The target was the dynein light chain of Ananas comosus.

Target sequence: MAEGAAASVARLRVSDNNRKKPAAKITLKSADMAEEMREEVFCCARAAFDGHAMEKDVAEYIKKEFDRNHGPTWHCIVGGNFGSFVTHETNHFIYFYIESKAGLLFKSG

Starting nanobody (numbered sequentially, not by an antibody scheme): QVQLQESGGGLVQAGGSLRLSCAASGSISSRSVMGWYRQAPGKQREFVAISYSTGIAYAGSVKGRFTISRDNAKNTVYLQMNSLEPEDTAVYYCNVRRGLTDYWGQGTQVTVSA

Predicted complex (target, then binder):
């Protein structure tokens, strides 16, 4: 169950979040990923949504960031309602919501 | 255009500290993503620390030892490196992102001797 992970994500870093604006709510749904990398995902996803209106552009931003930071090949899907089933490298999979949007990020390559 | 100037690298003994600086010239905002990457000989460039507008991320290998900070008035990002280990030896690169465009510095050598 992802209950504990969702609680840790809900502990937002309000003091770091542009001084005035509350951080977007993130709900972790499923993960095979180290805690530090999950934190990186959340910071990156928030930045991506702050800077891009289209889901395709958000997904591209996140995918490229993780390729840059951790090597290829990452895949990212962002949207409101989708089913998925993927094969991923151990410790390199995360599925989460940011506000009403789902994010799927995994390394397989 | 954005131009980046790194400074603060050098030779240090294990256990020591260094502070890297990267001054950005040109038009950047307080919301620009700034970060540090490093590349050791024979290895791929890896992320070290990134200051997003939404928070800070560290590579697991440096968390607790390295601290990224920024001075938006000076358009400068810093990397305080404590408890340095020989494995931290690398060329350290400053990176600034505007949208999907990357700007990279020339790099500064950090060498940690046993």
């Amino acid at each position: 169950m992802a209950e504990g992970a969702a609680a840790s994500v809900a502990r937002l870093r309000v003091s770091d979040n542009n001084r005035k604006k509350p951080a977007a709510k993130i709900t972790l749904k499923s993960a095979d990923m180290a805690e530090e990398m999950r934190e990186e995902v959340f910071c990156c996803a928030r930045a991506a949504f702050d800077g891009h209106a289209m889901e395709k552009d958000v997904a591209e931003y996140i995918k490229k960031e993780f390729d840059r930071n951790h090597g290829p090949t990452w895949h990212c899907i962002v949207g409101g309602n989708f089913g998925s089933f993927v094969t991923h490298e151990t410790n390199h999979f995360i599925y989460f919501y940011i506000e009403s949007k789902a994010g799927l990020l995994f390394k397989s390559g | 255009q954005v131009q980046l100037q790194e400074s603060g690298g050098g030779l240090v003994q294990a256990g020591g500290s260094l502070r890297l600086s990267c001054a950005a010239s040109g038009s950047i905002s307080s919301r620009s993503v700034m970060g540090w990457y490093r590349q050791a000989p024979g290895k791929q460039r890896e992320f070290v620390a990134i200051s997003y507008s939404t928070g800070i991320a560290y590579a697991g290998s440096v968390k607790g030892r390295f601290t990224i900070s920024r001075d938006n008035a000076k358009n400068t990002v810093y990397l305080q490196m404590n408890s340095l280990e020989p494995e931290d030896t690398a060329v350290y690169y400053c990176n600034v992102r505007r949208g999907l465009t990357d700007y990279w510095g020339q790099g500064t050598q950090v060498t940690v001797s046993a």

All structures and outcomes described here are computed predictions, and none was tested in the laboratory.

## Candidate 1: position 52

The first substitution was Y to R at position 52, in the binder's CDR2. Y52 lay against target residues C43, C44, A47 and E65 and was hydrogen-bonded to E65. The candidate ranked far lower than the starting design, and no reliable binding mode emerged. Although arginine could pair with E65, its flexible, charged side chain was probably a poor replacement for a ring on the largely nonpolar cysteine and alanine surface.

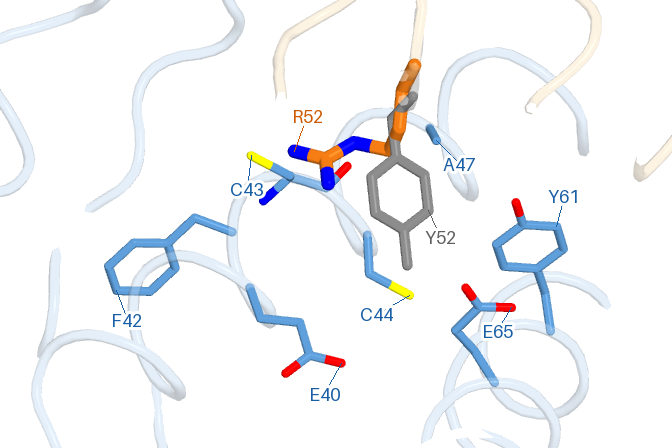
Y to R at position 52, with the old side chain in gray, the new one in orange and target residues, including C43, C44, A47 and E65, in blue. These views use one predicted model apiece and draw its polar contacts as dashes; the text goes by what most predictions agree on, which may be fewer bonds.

## Candidate 2: positions 55 and 97

This candidate combined G to P at position 55 with R to S at position 97. G55 grazed the target's C43, while R97, in CDR3, formed a salt bridge with target E65 and rested against the like-charged R68. The pair was expected to hurt substantially, and the complex could not be modelled with confidence. Serine could not preserve the salt bridge, and proline may have distorted CDR2; either could have been responsible.

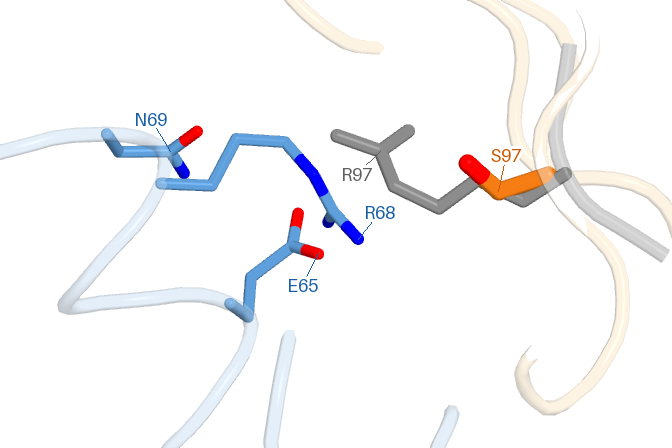
R to S at position 97, with target residues E65, R68 and N69.

## Candidate 3: position 55

G to R at position 55 was tested alone, replacing the glycine at the edge of target C43. It scored far below the starting design and yielded no dependable pose. The site may have lacked room for a side chain, or the loop may have needed a backbone conformation that glycine adopts most easily.

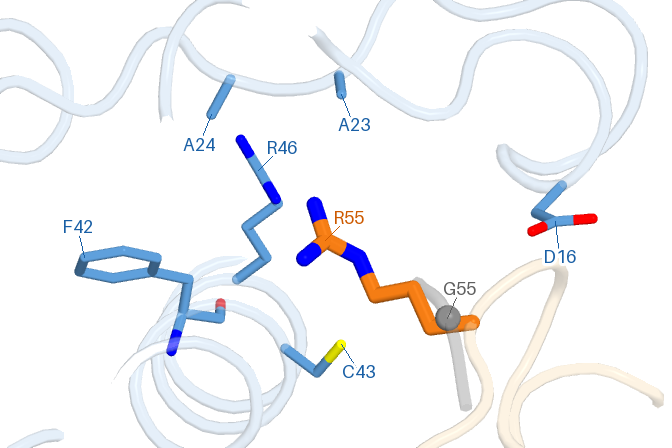
G to R at position 55, with target residues including A23, F42, C43 and R46.

## Candidate 4: position 50

The substitution I to E at position 50 altered a CDR2 residue in marginal contact with the target's E65 and N69. This candidate was predicted to bind much more weakly, with no well-defined placement on the target. A negative charge so close to E65 was probably repulsive.

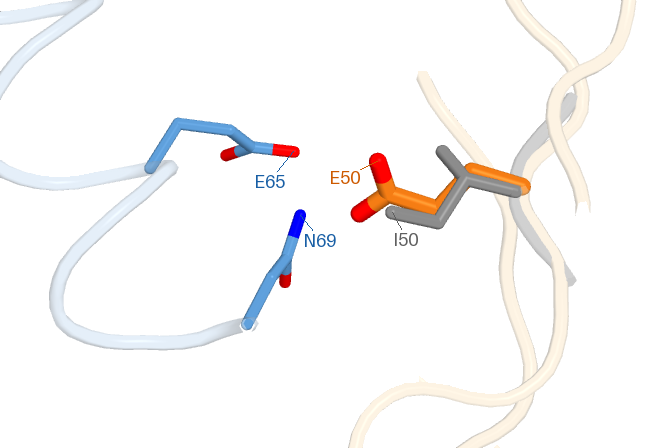
I to E at position 50, with target residues E65 and N69.

## Candidate 5: positions 52 and 56

Y to T at position 52 was paired with I to P at position 56. Y52 covered target C43, C44 and A47 and bonded to E65, whereas I56 only brushed C43. The result ranked far lower, and its pose was uncertain. Threonine was probably too short to span the tyrosine's site, though proline could also have strained the loop. The starting design remained the current lead.

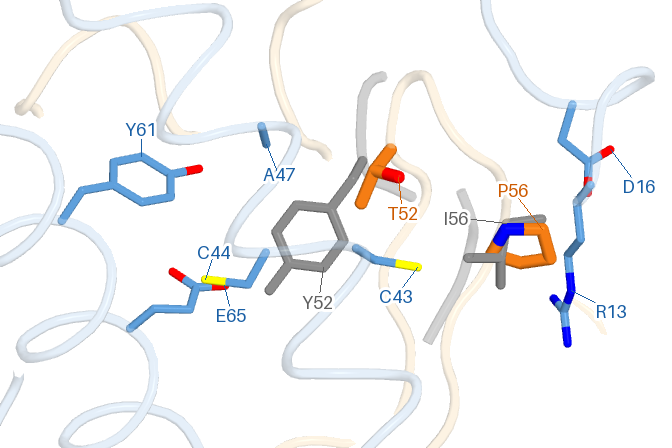
Y to T at position 52 and I to P at position 56, with target residues including C43, C44, A47 and E65.

## Candidate 6: positions 50 and 56

Here the substitutions were I to N at position 50 and I to H at position 56. Both isoleucines made only light contact with the target, I50 with E65 and N69, and I56 with C43. The candidate scored above the starting design and became the current lead.

In a shifted pose, N50 formed a hydrogen bond with target E65, while H56 still only skimmed C43. A neutral amide can donate a hydrogen bond to a carboxylate without the repulsion expected from the glutamate tried earlier. That bond was a plausible source of the gain, although neither substitution was tested alone.

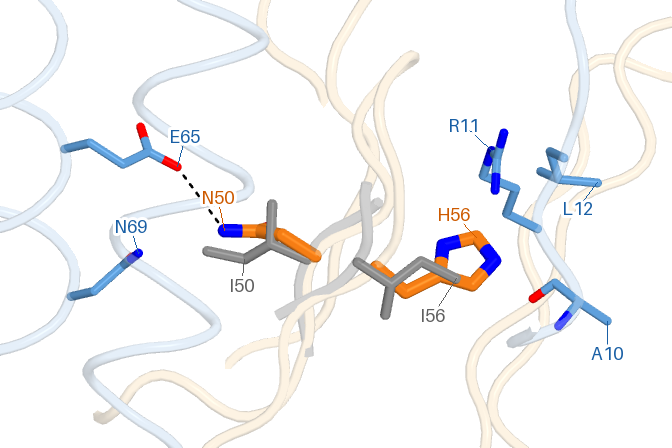
I to N at position 50 and I to H at position 56, with target residues including R11, E65 and N69.

## Candidate 7: positions 30 and 53

S to N at position 30, in CDR1, accompanied S to G at position 53, in CDR2. Neither serine had a persistent contact with the target. Together the substitutions were expected to hurt considerably.

The new residues made no lasting contacts either, but the pose moved. Binder T54 lost its hydrogen bond to the backbone of target C43 and its contact with R46, and binder R97 no longer lay against R68. Binder K63 gained a salt bridge with target E36, and R97 reached target Y61, evidently without compensating. The effect appeared indirect, perhaps through altered loop shape.

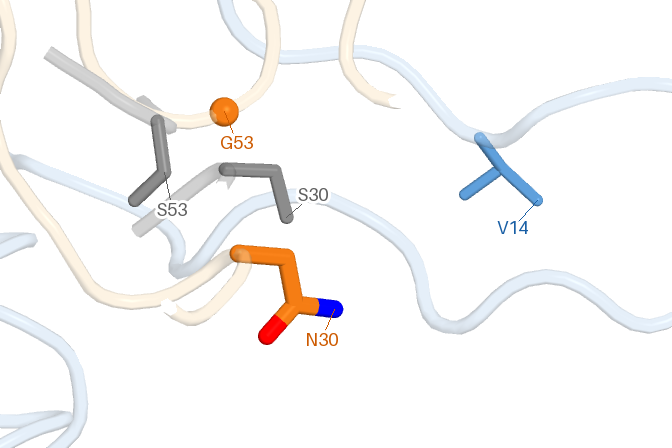
S to N at position 30 and S to G at position 53, with target residue V14.

## Candidate 8: positions 31 and 102

This candidate carried R to Y at position 31 and D to K at position 102. In the current lead, R31 formed a salt bridge with target D16, and D102, in CDR3, formed one with target R68. The candidate ranked lower. It adopted a different pose, with Y31 against R68 and K102 lacking any stable contact. Losing the salt bridges, or bringing a positive charge toward R68, may have disfavored the earlier arrangement.

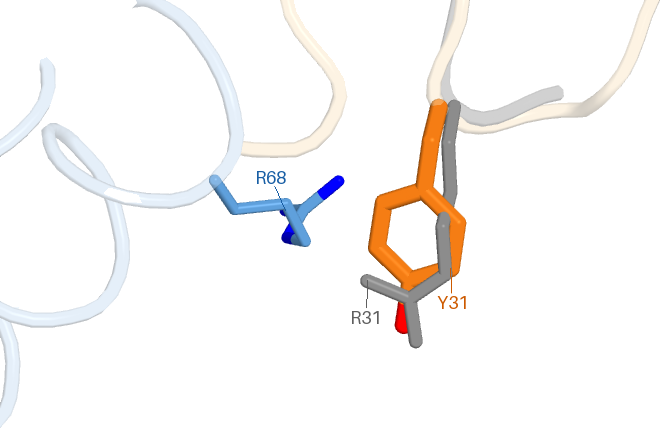
R to Y at position 31, with target residue R68.

## Candidate 9: positions 31 and 52

R to N at position 31 was combined with Y to W at position 52. R31 paired with target D16, and Y52 contacted target C43, A47 and E65, hydrogen-bonding to the last. Predicted binding was much weaker than for the current lead, and no trustworthy pose was found. Tryptophan kept an aromatic ring but may have been too bulky or unable to reproduce the hydroxyl's bond. The missing charge at position 31 could also have contributed.

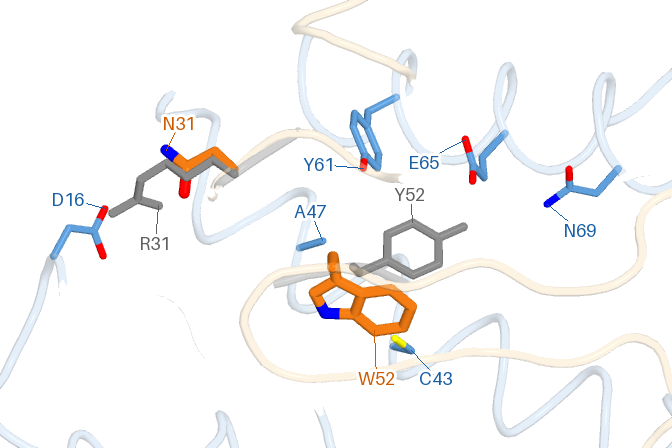
R to N at position 31 and Y to W at position 52, with target residues including D16, C43, A47 and E65.

## Candidate 10: positions 55 and 57

The next substitutions were G to V at position 55 and A to Y at position 57. G55 lightly touched the target's C43, and A57 sat against its E40. The candidate scored far below the current lead, with no convincing binding mode. Enlarging two small residues so near the target helix probably crowded the interface.

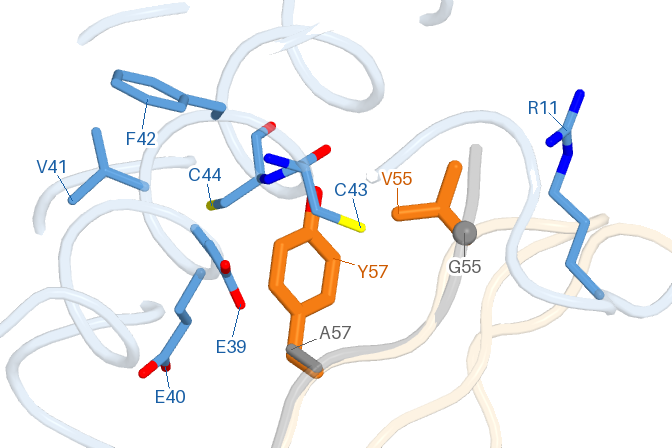
G to V at position 55 and A to Y at position 57, with target residues including E40, C43 and C44.

## Candidate 11: position 56

H to E at position 56 changed a residue that only skimmed target C43. The candidate ranked about level with the current lead, which was retained. The pose shifted, but E56 kept the same marginal contact. This tolerance suggested that histidine was not specifically required, consistent with N50 having supplied the earlier gain.

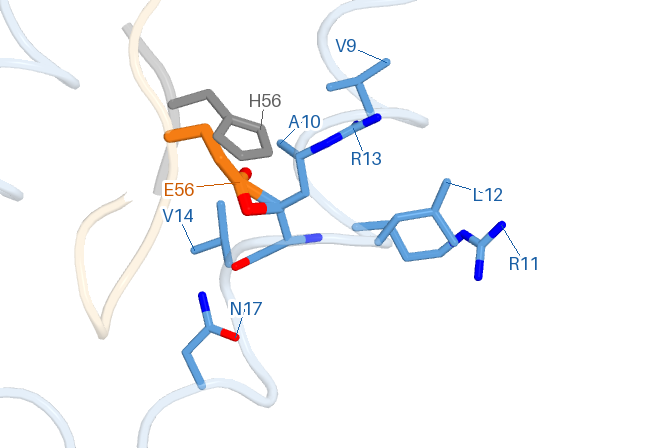
H to E at position 56, with target residues including R11, R13 and V14.

## Candidate 12: positions 56 and 97

H to Y at position 56 was tested with R to Y at position 97. H56 was peripheral to target C43, while R97 bridged to target E65 and lay along R68. The combination was expected to hurt severely.

With the pose shifted, Y56 remained peripheral. Y97 hydrogen-bonded to the backbone of target Y61 and contacted Y61, E65 and R68. The target's R68 also gained a hydrogen bond from binder Y37 and closer contact with binder D102. These additions apparently could not replace the salt bridge to E65, though a cost from Y56 was not excluded.

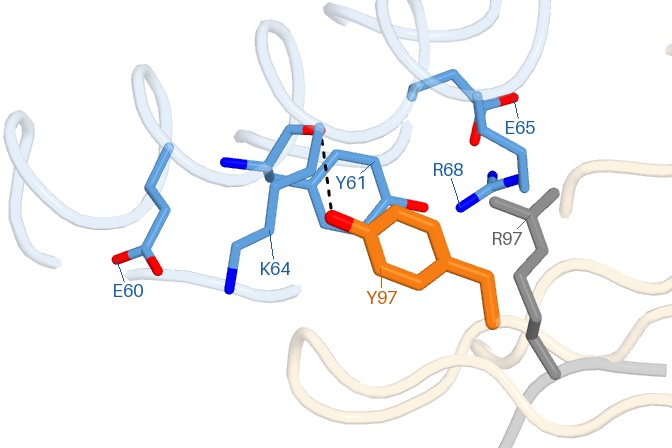
R to Y at position 97, with target residues including Y61, E65 and R68.

## Candidate 13: positions 52 and 55

This candidate joined Y to F at position 52 with G to Y at position 55. Y52 lay on target C43 and A47 and bonded to E65, and G55 grazed C43. It ranked far lower and could not be placed reliably. Phenylalanine lacked the hydroxyl for the E65 bond, but a substitution at position 55 had already been damaging alone, so the hydroxyl's importance remained unresolved.

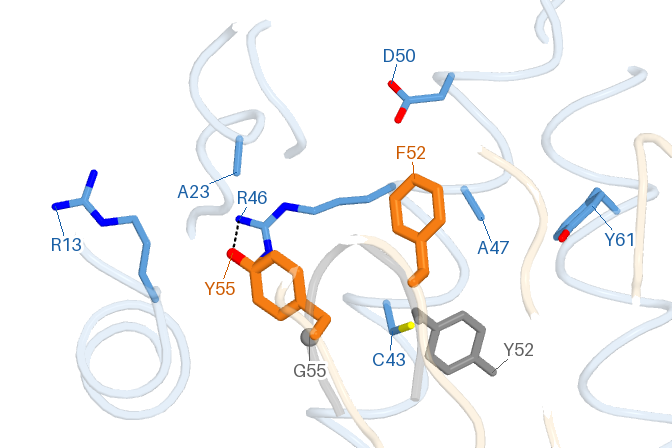
Y to F at position 52 and G to Y at position 55, with target residues including C43, R46 and A47.

## Candidate 14: positions 95 and 102

N to Y at position 95 and D to E at position 102 both altered CDR3 near the target's R68. N95 made slight contact with that arginine, and D102 formed a salt bridge with it. The candidate scored far below the current lead.

In the shifted pose, Y95 hydrogen-bonded to R68, E102 kept the salt bridge, and both pressed against the arginine. Binder R97 also reached target Y61. These seemingly favorable contacts did not explain the decline.

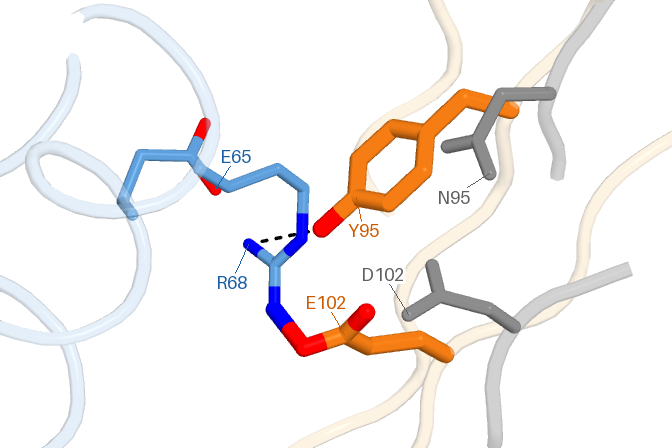
N to Y at position 95 and D to E at position 102, with target residues E65 and R68.

## Candidate 15: positions 53 and 102

S to R at position 53 was combined with D to S at position 102. S53 had no persistent target contact, whereas D102 held the salt bridge to target R68. The candidate was predicted to bind more tightly and became the current lead.

R53 formed a salt bridge with target D50, lay against N18 and K21 and hydrogen-bonded to their backbones, despite the nearby positive charge of K21. S102 only brushed R68. As the pose shifted, binder T54 gained contact with target A23 but lost its bond to the C43 backbone, and binder Y52 lost its packing against E65. The reach of arginine into a new polar site probably outweighed these losses, although its contribution was not isolated.

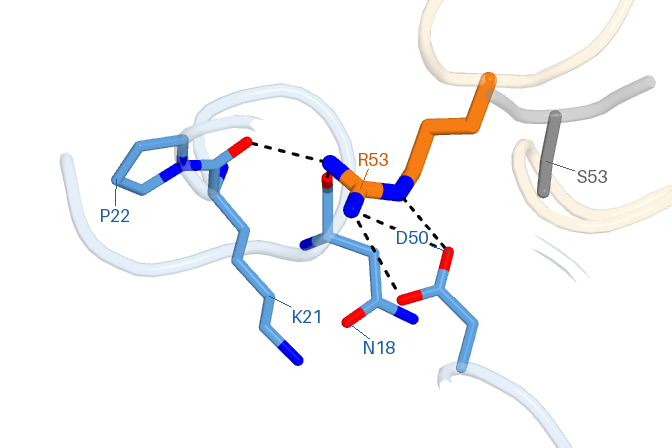
S to R at position 53, with target residues N18, K21, P22 and D50.

## Candidate 16: position 100

The single substitution L to F at position 100 changed a CDR3 residue resting on target Y61. It ranked higher and was carried forward as the current lead. F100 kept the Y61 contact and extended to the target's H52, E60 and K64. Its broad, flat ring probably covered the aromatic residues and the nonpolar stems of the charged ones better than leucine did.

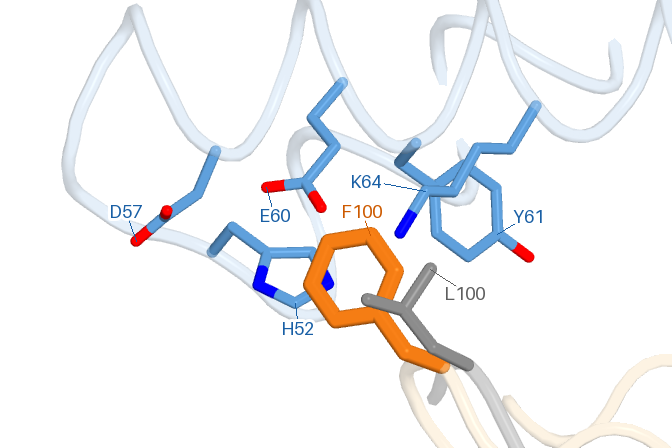
L to F at position 100, with target residues H52, D57, E60, Y61 and K64.

## Candidate 17: positions 31 and 102

R to K at position 31 was paired with S to L at position 102. In the current lead, R31 made only glancing contact with target D50, as did S102 with target R68. The candidate scored far below that lead. Neither new residue touched the target consistently, and binder N50 lost its hydrogen bond to E65. Binder R53 also moved away from the positive charge of target K21. The lost bond may have mattered, but the contacts did not show how these peripheral changes caused it.

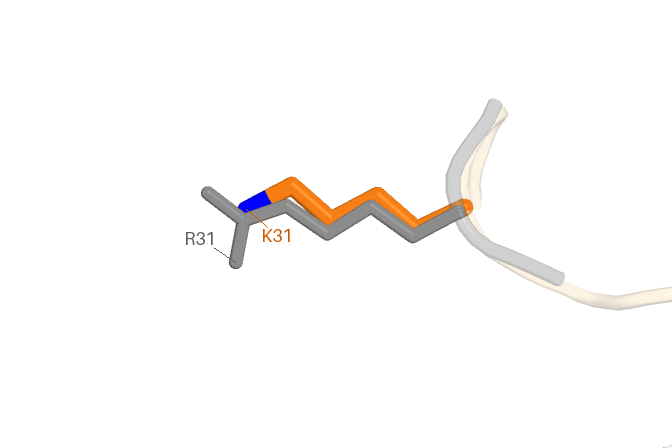
R to K at position 31, with no target residue near enough to be drawn.

## What the predictions favored

Candidate 16 was the best design overall. It ranked far above the starting nanobody, had a confidently predicted interface, and carried N50, R53, H56, F100 and S102 as its new residues.

Final sequence: QVQLQESGGGLVQAGGSLRLSCAASGSISSRSVMGWYRQAPGKQREFVANSYRTGHAYAGSVKGRFTISRDNAKNTVYLQMNSLEPEDTAVYYCNVRRGFTSYWGQGTQVTVSA

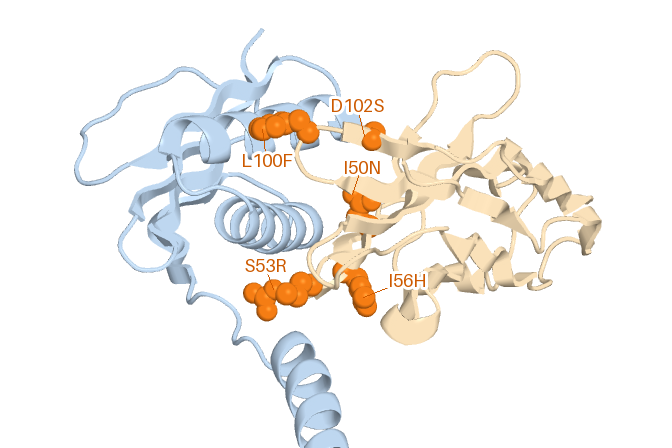
The whole final complex, with the target in pale blue, the binder in pale orange and the side chains that differ from the start as orange spheres.

The predictions favored surrounding the target's E65 with hydrogen-bond donors and positive charge, supplied by binder N50, Y52 and R97. Y52 also covered the nonpolar patch of target C43, C44 and A47. On either side, they favored an aromatic ring at position 100 for the target surface around H52 and Y61, and a long, positive side chain at position 53 to reach target D50 and the K21 backbone. Only the gain from F100 was isolated.

Unchanged binder residues completed the interface: T54 against target A23 and R46, A57 against E40, and the framework's Y37, F47 and K63 against R68 and N69, E40 and N69, and E36, respectively. Position 56 accepted histidine or glutamate, and the salt bridge from position 102 to target R68 was dispensable in the presence of R53.

The predictions argued against an acidic residue at position 50 and against replacing G55, Y52 or R97, although much of that evidence came from paired substitutions. They also gave no support to adding bulk around target R68, where extra contacts accompanied much lower rankings.